The target is a UbiC transcription regulator-associated domain-containing protein from Lactobacillus.

Target sequence: MRENDPVYEIIRLRLLNDEPLVIEHTYMPVSQVPALSKRILEGSIYSYLHKKLHIKFGGVFRRIKADLPDKYDRQYLGANESTPILEIEQIVWTNSGVNLEYSRSRNL

Starting nanobody, numbered sequentially along the chain: EVQLVESGGGVVQPGGSLRLSCAASGFTLSEELMYWYRQAAGIERELIASIFRSGGTRYADSVKGRFTISRDNSENTMYLQMNSLRAEDTGLYYCVKISYDNGSALLADKVWGQGTLVTVSS

The predicted pose of the binder on its target:
């Protein structure tokens, strides 16, 4: 199911005080997140999943590592070559065991 | 409605300077994320400079120290001052807007200008 299912690929910048702090690269299966729109993507995807789709979350796996900036961290986040980056890789699933999200975020 | 119009491109010798302008209409430039991209022949578009709502700026390593992004909010116009130009700076230069809302911006949701050509030739 997972290997051949279409996914949304979503890349978002998160800002604090009008400056970018996080790049989020998120993949969600189309079958589990119908009607994902620009308006939803500009807001809280998880609020949409919970409040509109009534999805019940089962759990999260996270891998966290420190890293050096890549090209996108330097351009979008303003990191210099030595700025530490925190990467959070994440998998989220429903209480019935269905995968909802794979994501990587790169944090200042 | 929303329009981005670049100008100021031209032919210049290596070591020369150009100032590009991006006139925005249909939105307030200082309220959005604004960028300069460039595209050389046969190469994908490269993000080279950014100006954030705060006024903070960022640059690609390839242009850092030579290019300066700025804006004039009263004229709703963004600029790219390009100094010490090199042959590899030749390409189409685009100004780009990314809409910002609720603490986030979608990188895929860009509005592009038509581009202005910069040619650096000896």

All structures and binding effects here are computed rather than measured, so they may be mistaken.

## Step 1: R58Y and A105V

The binder with R58Y in CDR2 and A105V in CDR3 ranks worse than the starting design, which remains the template, or best design so far. In the template, R58 hydrogen-bonds to the backbone of target G78, and A105 pairs backbone to backbone with target L13. The variant cannot be placed reliably on the target, so its contacts are unknown, and either substitution could be responsible.

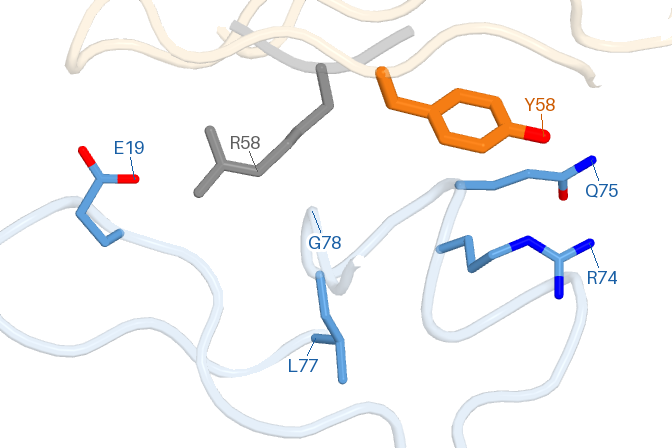
R58Y near target E19, L77 and G78, with the old side chain in gray, the new one in orange and target residues in blue. Only one of the repeated predictions is pictured each time, with dashes for its possible hydrogen bonds; some don't hold up in repeat predictions, and the text doesn't count them.

## Step 2: Y100K and A105L

Combining Y100K and A105L in CDR3 is predicted to be deleterious. The template's Y100 rests against target L15, a hydrophobic strand residue. Lysine may suit that neighbor poorly, and leucine may crowd the backbone pairing at binder position 105, but there is no dependable model of the complex to check either idea.

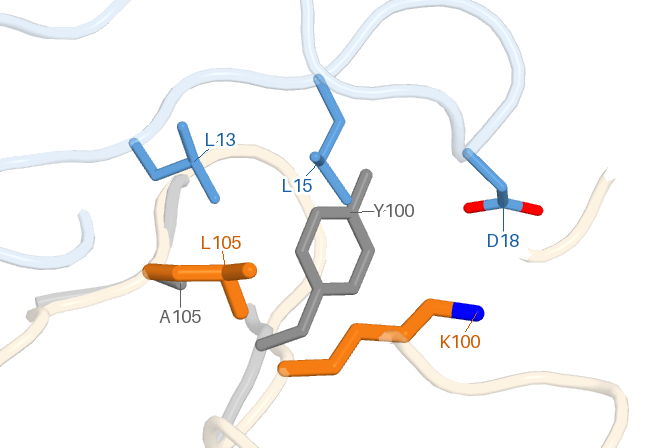
Y100K and A105L beside target L13, L15 and D18.

## Step 3: A105L

On its own, A105L is predicted to weaken binding, so leucine carries a cost even without Y100K. Its contacts are uncertain. Alanine's backbone hydrogen bond with target L13 requires the two chains to lie close together, and a larger side chain may make that arrangement less comfortable.

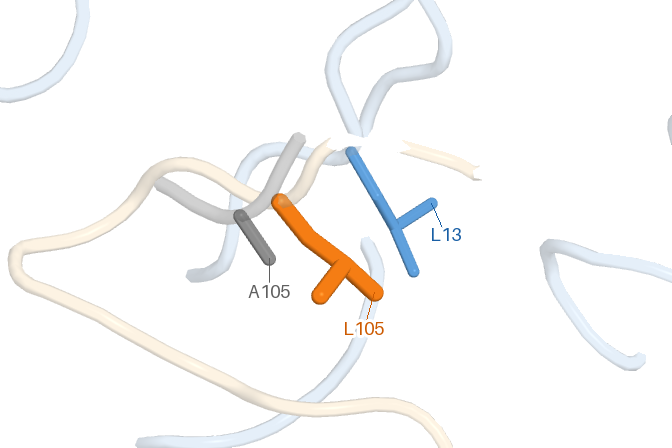
A105L next to target L13.

## Step 4: R53Y

With R53Y in CDR2, predicted binding is much weaker. The template's arginine lies against target D18 and forms a salt bridge with it. Tyrosine has no positive charge to offer the aspartate, which plausibly explains the drop, although the variant's position on the target is unresolved.

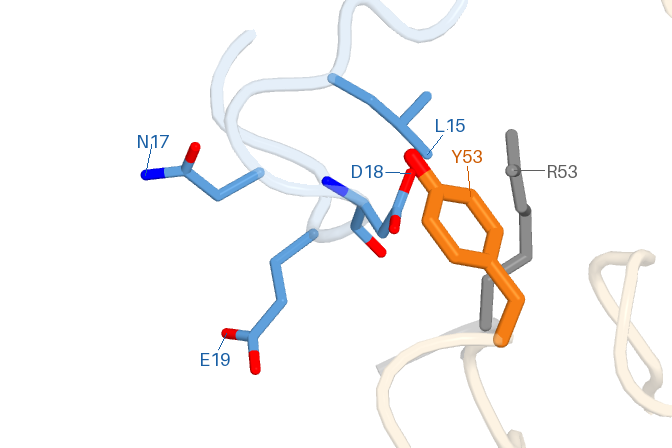
R53Y, overlaid on the template's pose, near target N17, D18 and E19.

## Step 5: N102S and L106D

The CDR3 pair N102S and L106D ranks far worse. In the template, N102 only grazes target E42 and G43, while L106 nestles against target R12 and L41. No reliable complex emerges for the variant. Swapping a packed leucine for a short, charged aspartate seems the likelier problem, but the two substitutions are not tested apart.

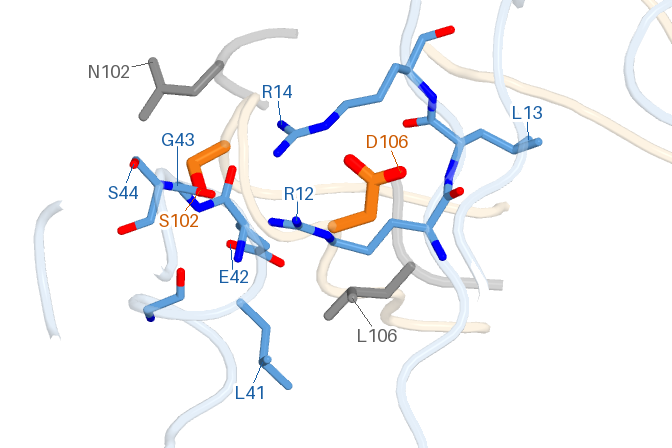
N102S and L106D, overlaid on the template's pose, with target R12, L41, E42 and G43.

## Step 6: G103V

The predicted effect of G103V in CDR3 is negative. The glycine makes a backbone hydrogen bond with target L15, and where the valine variant sits is unclear. Valine branches right next to the backbone, so it may restrict a loop shape that glycine adopts easily.

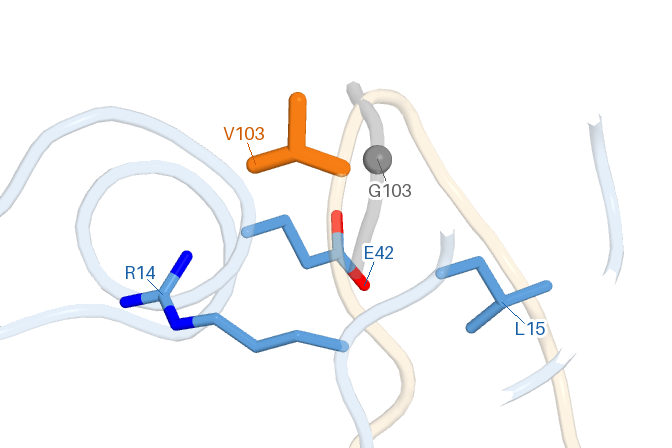
G103V near target R14, L15 and E42.

## Step 7: Y35D

Y35D in CDR1 is predicted to be neutral, and the template keeps its tyrosine. That ring leans on target Y76, which aspartate hardly reaches. Elsewhere, binder L33 and R53 lose packing against target L15 and D18, while binder D101 gains contact with target E42. The ring at position 35 appears dispensable in this template.

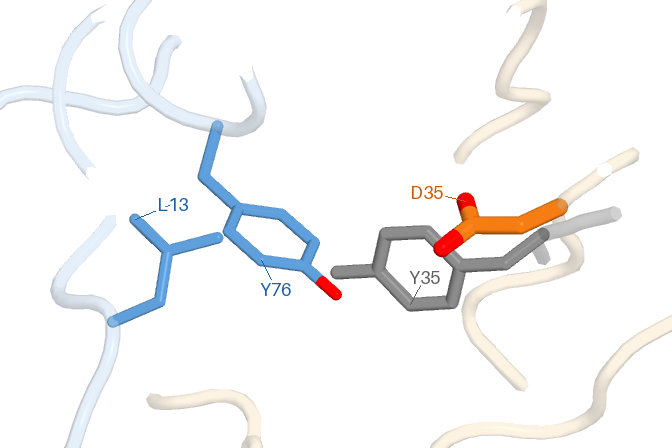
Y35D beside target L13 and Y76.

## Step 8: A105F

A binder carrying A105F is predicted to bind more weakly. The modelling cannot say whether its backbone bond to target L13 survives. With both leucine and phenylalanine unfavorable as single substitutions, small size seems to matter more at this CDR3 position than extra hydrophobic surface.

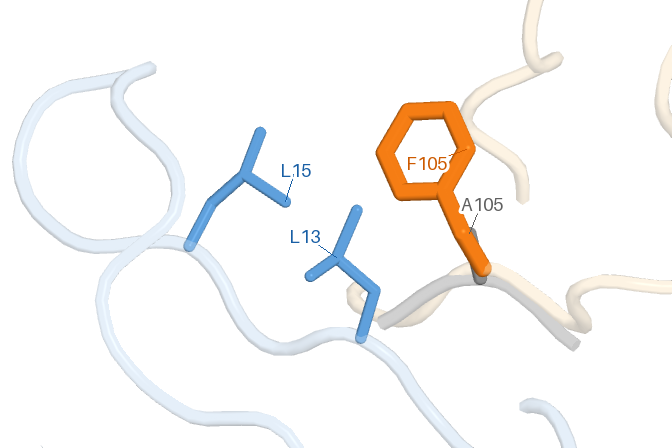
A105F next to target L13 and L15.

## Step 9: Y100V and S104I

Together, Y100V and S104I in CDR3 rank far better, and this variant becomes the template. V100 keeps the contact with target L15 using a smaller side chain. Where S104 touched target R14, I104 lies against R12, E42 and G43. Binder S54 also gains a backbone hydrogen bond with target D18, and binder D101 now packs against target E42.

Isoleucine may help by covering more surface, since even arginine and glutamate have nonpolar stems to pack against. The gain belongs to the pair, however, as neither substitution is tested alone.

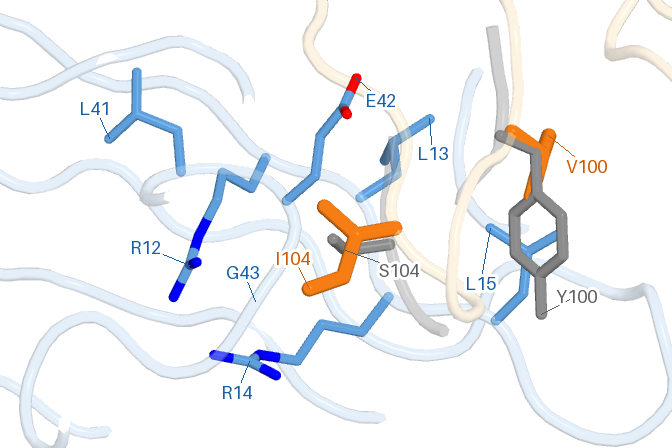
Y100V and S104I among target R12, R14, L15, E42 and G43.

## Step 10: G103N and A105V

Adding G103N and A105V to the new template is predicted to be strongly deleterious. Both residues keep their backbone hydrogen bonds, and both add packing: N103 against target L15, and V105 against target L13 and L15. Binder L33 loses its contact with L15. These changes do not explain so large a drop, and they show that added contact need not improve a design.

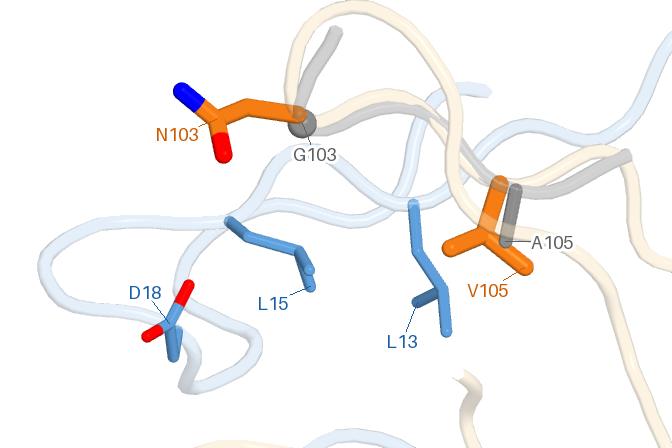
G103N and A105V with target L13, L15 and D18.

## Step 11: Y35W and S54N

Y35W in CDR1 with S54N in CDR2 leaves predicted binding about the same, so neither is kept. Tryptophan presses against target L13 and Y76, which Y35 only brushes in this template. N54 preserves the hydrogen bond to target E19 but trades serine's backbone bond with target D18 for a bond to the backbone of N17. Binder R58 gains hydrogen bonds to the target backbone, while binder L33 loses target L15. The gains and losses may simply offset one another.

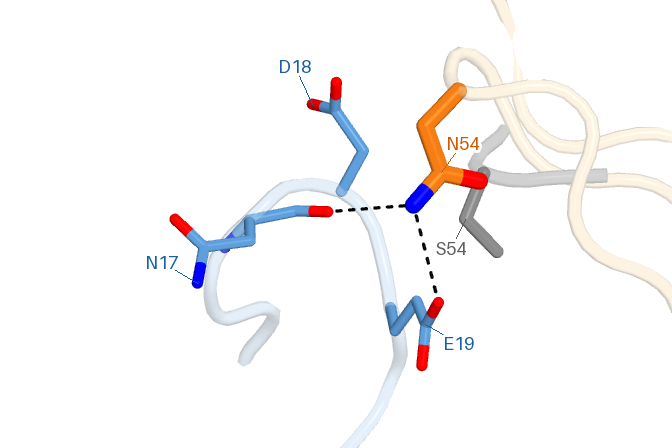
S54N beside target N17, D18 and E19.

## Step 12: G103E

G103E ranks about level with the template and is not carried forward. Glutamate retains the backbone bond with target L15 and adds packing there, but it also brings a negative charge near target D18, which may cancel any benefit. Glycine is evidently not essential at this position.

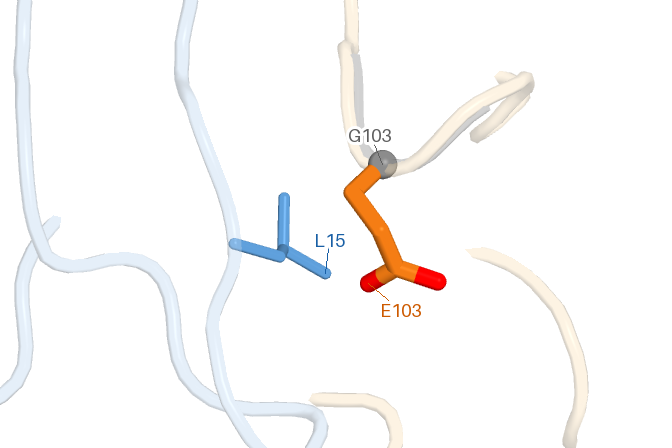
G103E next to target L15.

## Step 13: I98F

I98F in CDR3 is predicted to be beneficial and joins the template. Isoleucine makes no consistent contact with the target, whereas phenylalanine reaches both L13 on a target strand and Y76 on a target helix. The longer, flat side chain probably fills hydrophobic space between them. Binder Y35 and Y37 also gain hydrogen bonds to the backbones of target Y76 and Q75, although binder S54 loses its bonds to target D18 and E19, and binder L33 leaves target L15.

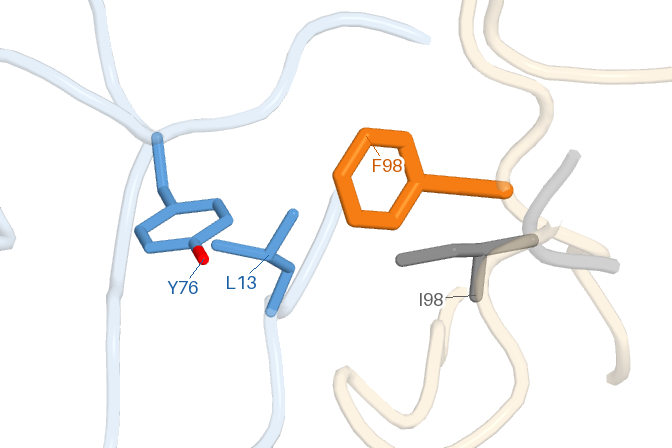
I98F with target L13 and Y76.

## Step 14: R58Y and A105V

On the current template, R58Y and A105V have a strongly negative predicted effect. Here R58 forms a salt bridge with target E19 and hydrogen-bonds to the backbones of target P20 and L77. Tyrosine gives these up and merely rests on target G78. V105 keeps its backbone bond with target L13 and adds packing, while binder Y37 loses its hold on target Q75. The loss of arginine's polar contacts is a plausible cost, but so is extra bulk at position 105.

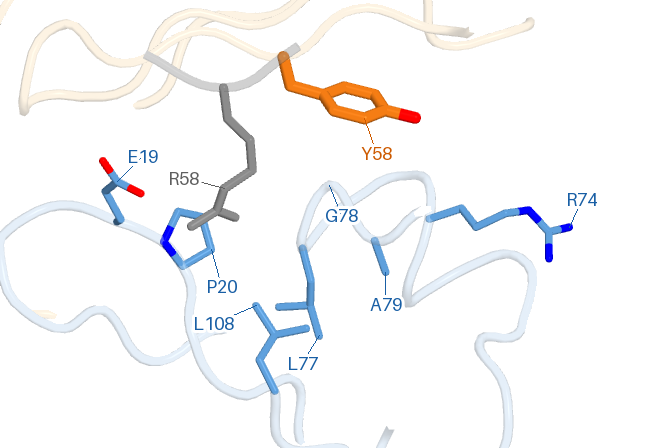
R58Y near target E19, P20, L77 and G78.

## Step 15: E32Q and G103N

E32Q in CDR1 and G103N in CDR3 are predicted to be neutral together, and the template stands. Binder position 32 has no lasting target contact with either side chain. N103 maintains the backbone bond with target L15 and also packs against it. Its tolerance here points to A105V as the likelier cause of the drop in step 10, although the templates differ.

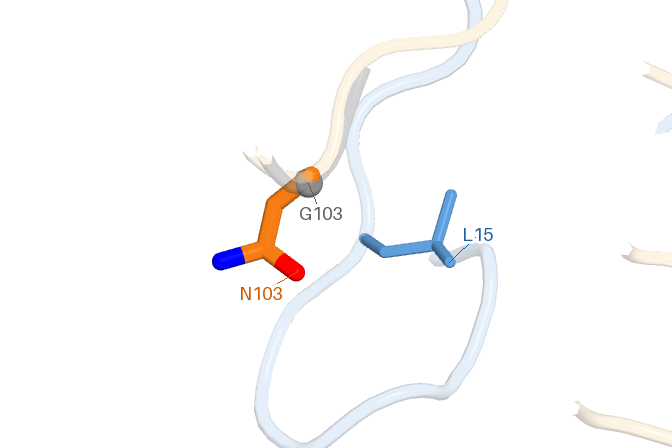
G103N beside target L15.

## Step 16: N102G

Predicted binding is essentially unchanged by N102G in CDR3, so the asparagine stays. Both residues make only glancing contact with target E42, and binder I104 picks up packing against target R14 in the variant. The side chain at position 102 seems to contribute little, which fits L106D being the main liability in step 5.

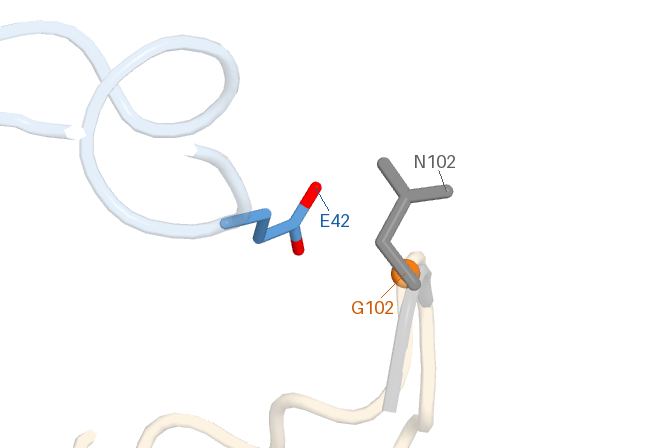
N102G near target E42.

## Step 17: A105F and D109Y

The variant with A105F and D109Y in CDR3 is predicted to bind much more weakly. It has no trustworthy placement on the target. Tyrosine cannot reproduce the salt bridge between binder D109 and target K38, and phenylalanine again adds bulk where the binder's backbone meets target L13. A105F is already unfavorable alone in step 8, so the share owed to D109Y is uncertain.

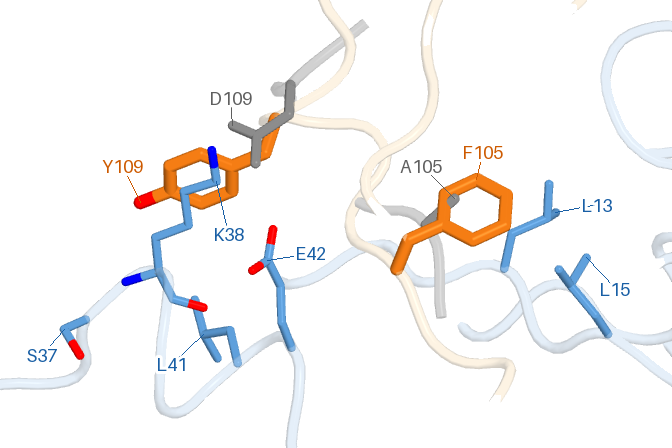
A105F and D109Y with target L13, L15, K38 and E42.

## Step 18: F52L and D101V

With F52L in CDR2 and D101V in CDR3, predicted binding is stronger, and both are kept. L52 still lies against target D18 and E19 but gives up phenylalanine's contact with P20. Next door, binder R53 and S54 gain hydrogen bonds to target D18, while binder R58 loses its bond to the target's P20 backbone.

V101 keeps the packing against target E42 without placing a negative charge beside that glutamate. Relief of this repulsion and a closer fit of CDR2 around target D18 are both reasonable explanations, and this step cannot separate them.

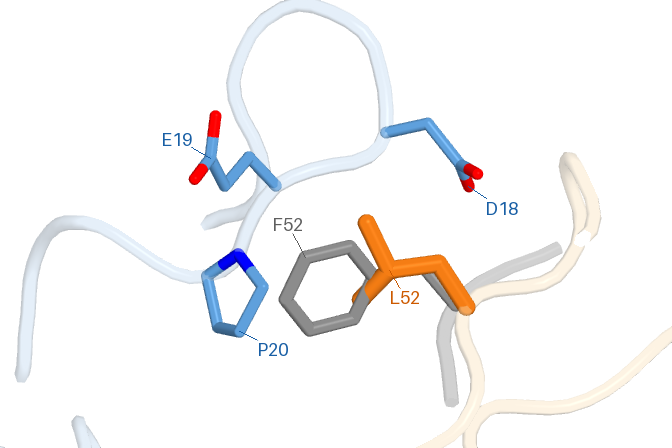
F52L beside target D18, E19 and P20.

## The resulting design

The best design is the one from step 18. It carries F52L, I98F, Y100V, D101V and S104I, ranks far better than the start, and has a confidently predicted interface.

Final sequence: EVQLVESGGGVVQPGGSLRLSCAASGFTLSEELMYWYRQAAGIERELIASILRSGGTRYADSVKGRFTISRDNSENTMYLQMNSLRAEDTGLYYCVKFSVVNGIALLADKVWGQGTLVTVSS

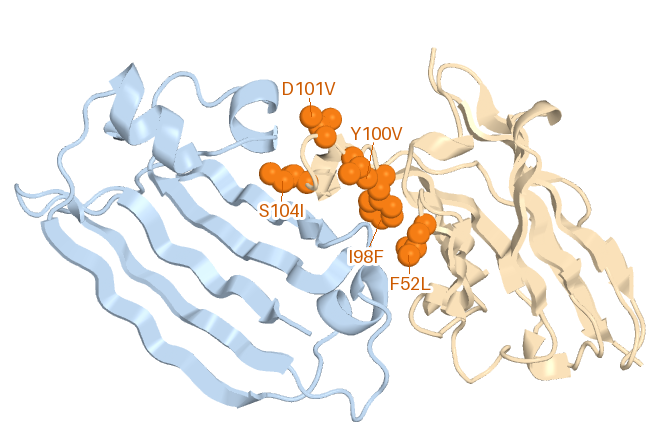
The whole final complex, with the target in pale blue, the binder in pale orange and the side chains that differ from the start as orange spheres.

## What this target wants from a binder

The predictions favor a CDR3 that runs along a target strand, with binder G103, A105 and L107 making backbone hydrogen bonds to target L15, L13 and I11. Hydrophobic side chains surround this pairing. An aromatic ring at binder position 98 reaches target L13 and Y76, and it is the only improvement traced to a single substitution. The best design also sets V100 against target L15, V101 against target E42, and I104 and L106 against the target surface around R12 and E42.

Around that core, the predictions favor complementary charges: binder R53 and R58 facing target D18 and E19, and binder D109 facing target K38. The evidence is most direct for R53. Binder Y35 and Y37 contact the target helix at Y76 and Q75, though position 35 tolerates very different side chains. Position 102 accepts glycine, and position 103 accepts glutamate or asparagine, with no predicted gain.

The clearest thing to avoid is anything larger than alanine at binder position 105, since every variant with valine, leucine or phenylalanine there ranks worse. The predictions also argue against valine at 103, against giving up the positive charge at 53 and, less directly, against acidic side chains at 101 and 106, close to the target's E42.